# Recognition of a loop-rich surface on ferredoxin by a helical minibinder

The surface that this minibinder covered on ferredoxin, a small iron–sulfur electron carrier, was built mostly from loops. Isoleucine, valine, proline and cysteine formed a nonpolar patch, interspersed with exposed backbone groups and accompanied by acidic side chains. All structures and binding outcomes described here were computed, not measured.

Target sequence: MAVKIIDTCISCGACEPECPNEAISPGDTIYVIDPDKCTECYGFYSESQCIAVCPVECIIPDEDHVDDVESLTAKFNRLHPGQEMKNTDSWTKPGA

Starting binder sequence: SPARKKLVVEIVILALAEVMMDMGYSEKEALERAKEFMRRIRSEKSDKKKMRIIIEFFRNIGFNVSDEEFHESELVKRFDRKYSRYVRRRLRQQ

The binder had 94 residues and four helices. Each mutant was made from, and compared with, the best design up to that point, called the working design.

## 1. V8I

The swap V8I added a carbon to a helix 1 valine that rested on target A14 and P55. The mutant's predicted binding was on par with that of the starting design, which was retained. The isoleucine met the same partners, and binder M38 reached target P55. The site apparently tolerated extra bulk without rewarding it.

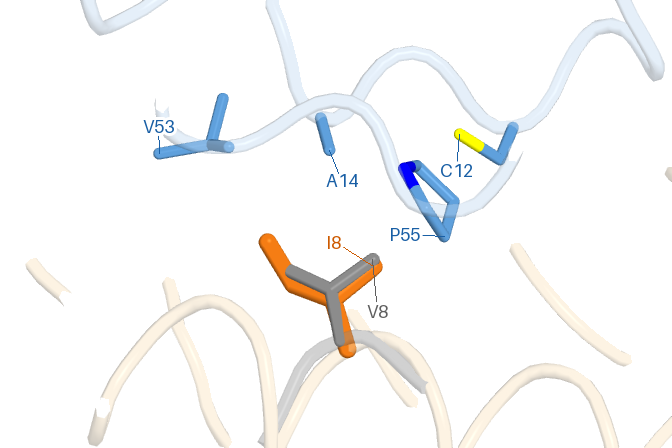
V8I beside target C12, A14, V53 and P55, with the old side chain gray, the new one orange and target residues blue. Here and below, any dashes link polar atoms that lie close in one sampled model; only those that persist from model to model count as bonds in the text.

## 2. S1N and D47N

Binder S1, at the chain's tip, grazed target A52, while D47 in helix 3 lay against target I6. Together, S1N and D47N were likely neutral for binding, and were not kept. Binder N1 remained peripheral. N47 held the contact with target I6, added packing on T8 and hydrogen-bonded to D7 and T8, bonds that may merely have replaced those to water.

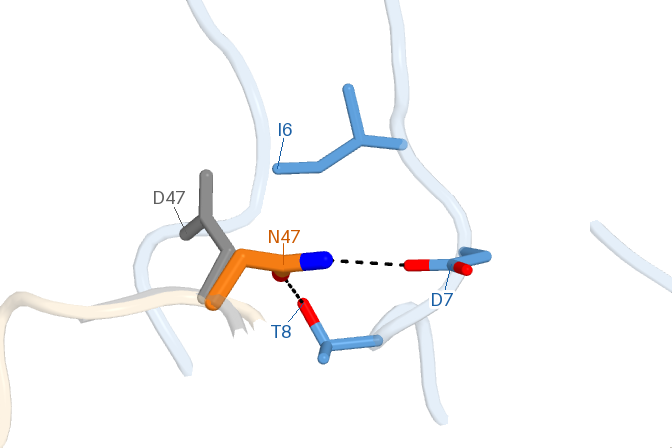
D47N beside target I6, D7 and T8.

## 3. K5A

K5A shortened a helix 1 lysine that leaned on target V53. Given this swap, binding was expected to be essentially unaltered, and the lysine stayed. Alanine only brushed target A52 and V53, but binder V8 now reached V53, and binder V12 and M38 reached target P55, perhaps compensating.

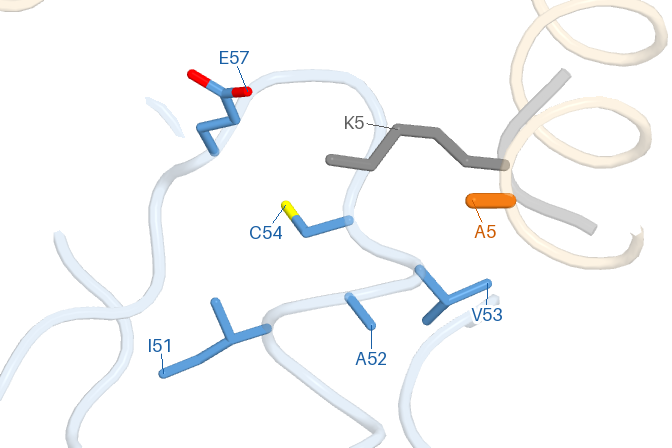
K5A beside target A52, V53 and E57.

## 4. D47M

D47M replaced the aspartate next to target I6 with a longer, nonpolar residue. It weakened predicted binding and was discarded. The mutant could not be placed reliably on the target, so contacts offered no explanation. Since asparagine had been tolerated, this position may prefer a short polar side chain.

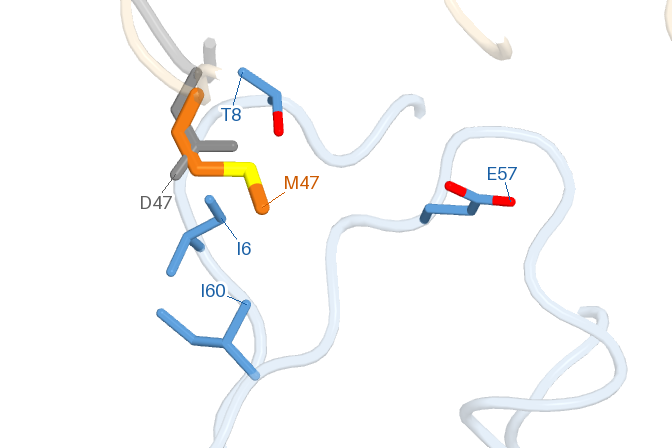
D47M beside target I6, T8, E57 and I60.

## 5. S73K and Y83S

S73K altered a loop serine with no lasting target contact, and Y83S removed a helix 4 ring that lay on target C12. This mutant's predicted binding was far stronger, and it became the working design.

Binder K73 settled against the acidic target D28. S83 still touched target C12 and now hydrogen-bonded to its backbone, while binder V12 and I54 gained target C12 and T8, respectively. A smaller side chain may have allowed a closer approach, and the lysine may have supplied complementary charge, but neither swap was tested alone.

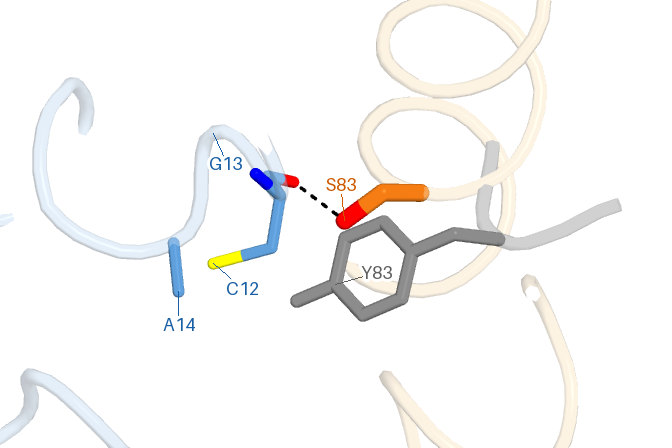
Y83S beside target C12, G13 and A14.

## 6. K5L and R42M

Binder K5 now touched target V53 and formed a salt bridge with E57, while R42 in helix 2 hydrogen-bonded to the backbone of target P55. K5L and R42M made both positions nonpolar. The pair was predicted to be highly detrimental to binding and was rejected. No dependable binding geometry emerged. Losing two positive charges against an acidic target, along with their polar bonds, was a plausible cause.

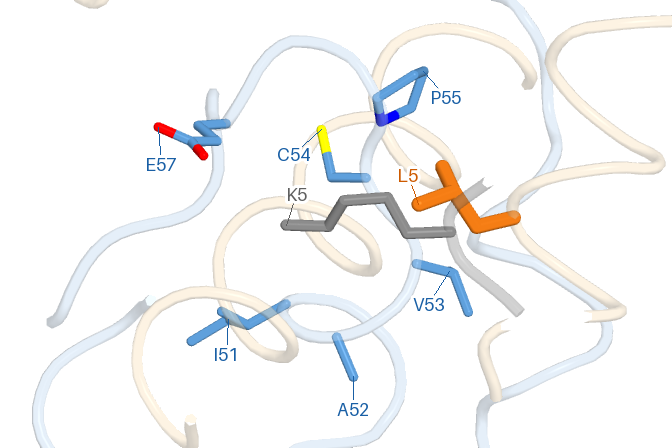
K5L near target V53, P55 and E57, with the mutant laid onto the earlier design's pose.

## 7. D80H

D80H changed a helix 4 aspartate that touched and hydrogen-bonded to target Y31. With this swap, binding was expected to improve, and it was carried forward. Histidine preserved both interactions and also reached target S11. Binder V12 and F70 gained target I10 and binder L91 gained target A14, although some packing by binder R4, K50 and I54 lapsed. The ring probably offered more surface while removing a negative charge that faced an acidic partner.

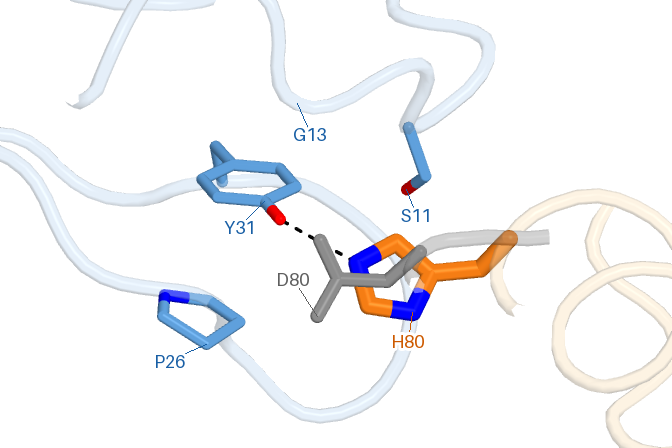
D80H beside target S11, G13, P26 and Y31.

## 8. P2S, K6R and N60S

P2S and K6R in helix 1, and N60S in helix 3, altered residues without persistent target contacts. The swaps weakened modelled binding and were dropped. None of the new residues engaged the target either. Binder F70 lost target I10 and binder H71 lost target D7, though binder R4 and K50 regained packing. An indirect effect on the binder's shape was possible, but the contacts did not establish a cause.

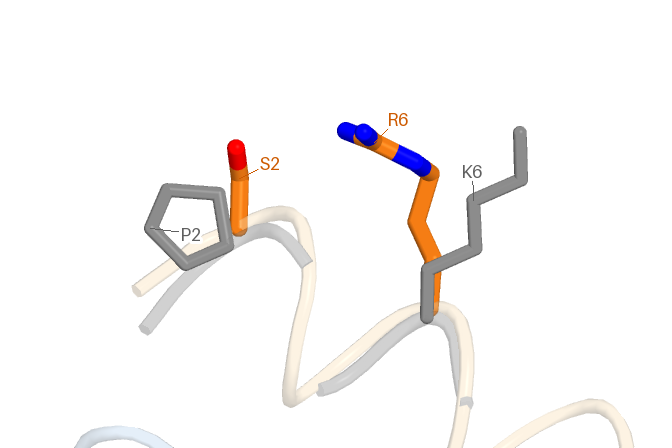
P2S and K6R, with no target residue near enough to be drawn.

## 9. K5R, D47N and R88K

This mutant combined K5R, at the contact with target V53, D47N, beside target I6, and R88K, at a helix 4 position with no regular partner. Its computed binding was stronger than that of the working design, and all three swaps were kept.

Binder R5 stayed on target V53, and N47 lay on target T8. K88 stretched across target G13, E16 and Y31, forming a salt bridge with E16 and a hydrogen bond with Y31. Binder F37 and M38 took over from V12 on target I10. The new lysine was a plausible source of the gain, since D47N had appeared in a neutral mutant, but its effect was not isolated.

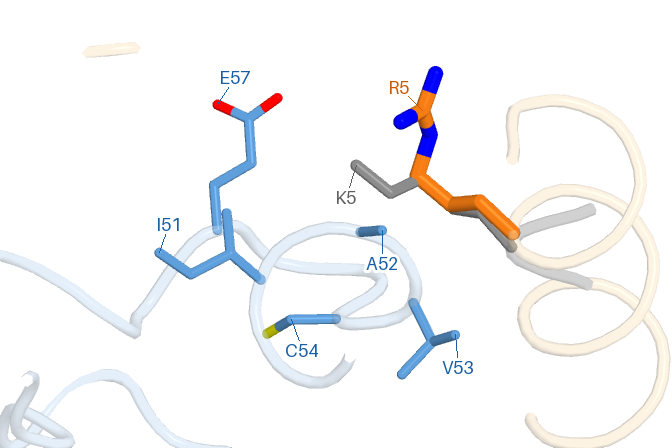
K5R beside target A52, V53 and E57.

## 10. R42Y

R42Y put an aromatic ring in place of the arginine that hydrogen-bonded to the backbone of target P55. The swap was predicted to be severely detrimental to binding, so arginine remained. Tyrosine scarcely reached P55, binder F37 and M38 left target I10, and binder H80 lost its bond to the I10 backbone. Together with the mutant containing R42M, this suggested a need for a long, positively charged hydrogen-bond donor.

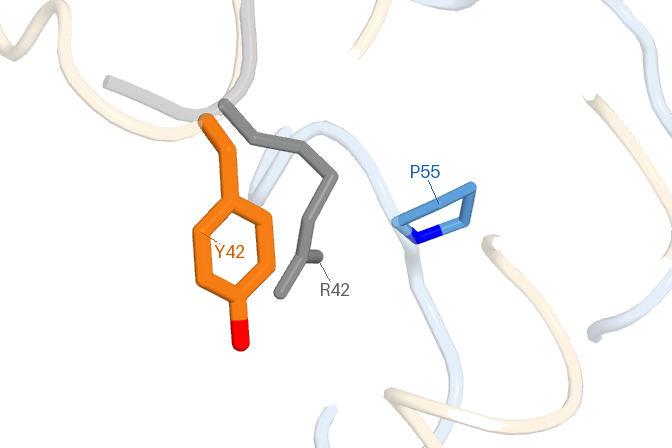
R42Y beside target P55.

## 11. R4K and F37R

Binder R4 in helix 1 formed a salt bridge with target E18 and touched V53, while F37 in helix 2 covered target I10. Given R4K and F37R, binding was expected to be greatly diminished, and neither was adopted. K4 preserved the arginine's contacts, but R37 found no stable partner, and binder M38 also left target I10. Although binder V12 moved onto I10, disturbed packing there seemed the likelier cause.

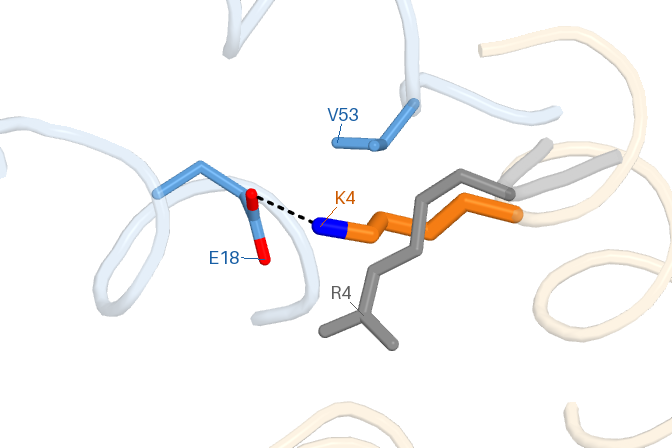
R4K beside target E18 and V53.

## 12. S1F

S1F enlarged the terminal serine, which skimmed target E47 and A52. It sharply weakened predicted binding and was set aside. Phenylalanine packed against both residues, but binder H71 lost packing on target D7, as did binder S84 on target Y31. Unlike the smaller, polar asparagine tolerated earlier, the ring may have shifted the binder or shielded the target's glutamate from water.

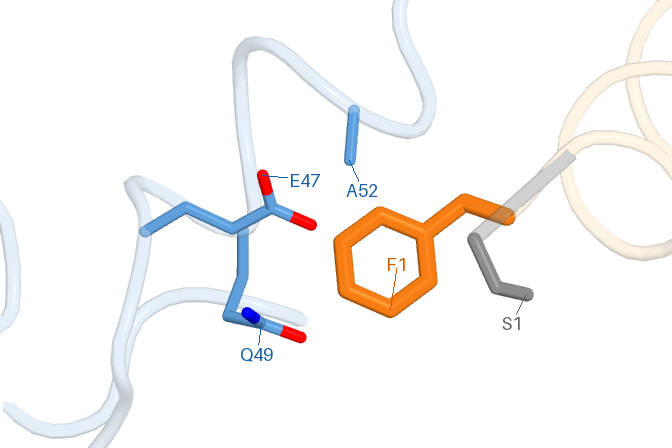
S1F beside target E47, Q49 and A52.

## 13. F37L, S84K and K88A

F37L altered the contact with target I10, S84K lengthened a serine lying on target C12 and Y31, and K88A removed the lysine spanning target G13, E16 and Y31. This mutant's predicted binding was far weaker, and the working design stood. Neither L37 nor A88 held on to the target, while K84 instead bonded to the backbone of target G27. Lost packing, the missing salt bridge and crowding at binder position 84 could each have contributed.

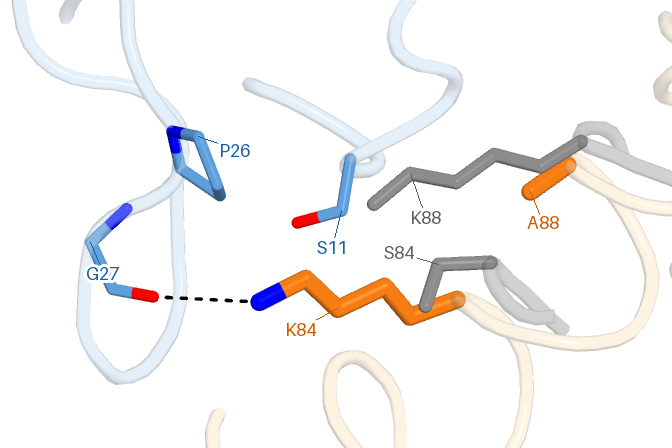
S84K and K88A near target S11, P26 and G27, with the old binder laid onto the new pose.

## 14. F37N, I54P and S83Y

Binder F37 rested on target I10, I54 in helix 3 bridged target T8 and I10, and S83 lightly touched target S11 and C12. In combination, F37N, I54P and S83Y were predicted to be very detrimental to binding, and were abandoned. The mutant's placement on the target was uncertain. Proline may have disrupted helix 3, asparagine probably suited the nonpolar patch poorly, and tyrosine restored bulk removed earlier.

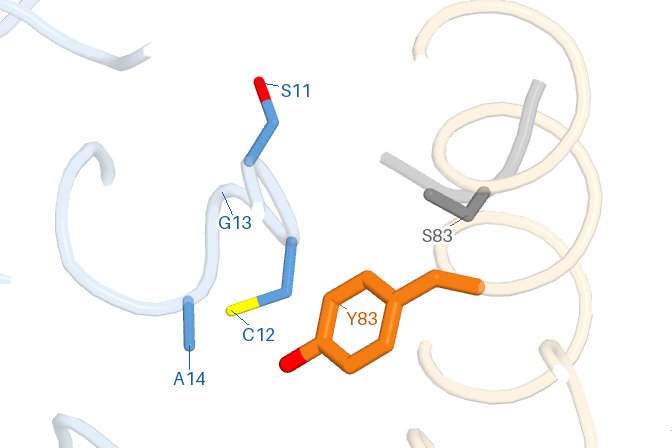
S83Y beside target S11, C12, G13 and A14.

## 15. K77R

K77R exchanged a helix 4 lysine that formed a salt bridge with target D28. Given this swap, expected binding was about the same, and lysine was retained. Arginine hydrogen-bonded to the D28 backbone instead, apparently an even trade of polar interactions.

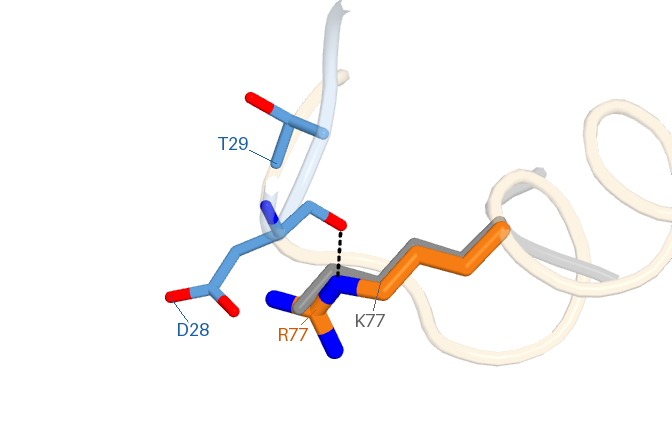
K77R beside target D28 and T29.

## 16. I54V

I54V trimmed one carbon from the isoleucine lying across target T8 and I10. It greatly weakened predicted binding and was not kept. Valine only grazed I10, binder H71 lost its hold on target D7, and binder K88 lost packing on target E16. Isoleucine's full reach probably helped seat the wider interface.

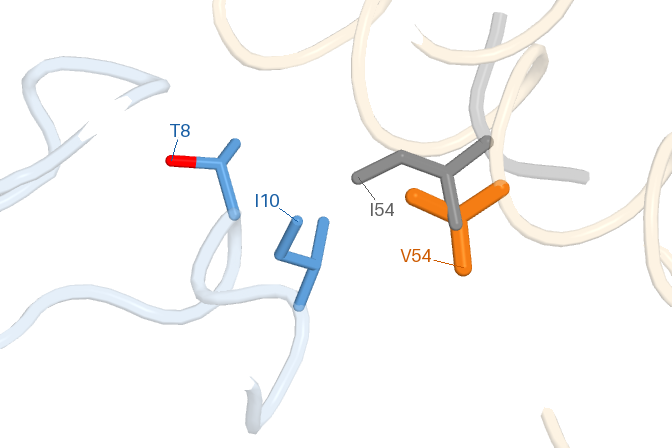
I54V beside target T8 and I10.

## The resulting design and the target's preferences

The best design overall was mutant 9, carrying K5R, D47N, S73K, D80H, Y83S and R88K. It was predicted to bind far better than the starting design, through a confidently modelled interface.

Final binder sequence: SPARRKLVVEIVILALAEVMMDMGYSEKEALERAKEFMRRIRSEKSNKKKMRIIIEFFRNIGFNVSDEEFHEKELVKRFHRKSSRYVKRRLRQQ

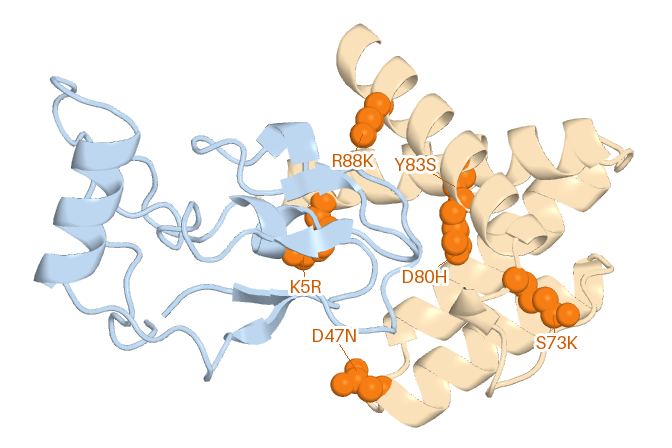
The final complex, with the target pale blue, the binder pale orange and side chains that differ from the start as orange spheres.

The predictions favored a closely fitted nonpolar center. Binder I54, F37 and M38 covered target I10, while binder V8, V9, V12 and I41 met target C12, A14, P55 and V56. Isoleucine at binder position 54 was supported by a single swap, and phenylalanine at 37 only by combined ones.

Around this center, they favored hydrogen bonds to exposed loop backbone, from binder R42, K50, H71 and H80 to target P55, V56, D7 and I10, respectively. Basic binder residues R4, K45, K77 and K88 likewise paired with target E18, E57, D28 and E16. Small serines at binder positions 83 and 84 appeared to suit the area around target C12, though neither was tested alone.

The predictions argued against shortening binder I54, replacing R42 with an uncharged residue, or placing large nonpolar side chains at binder positions 1 and 47, where short polar ones fared better.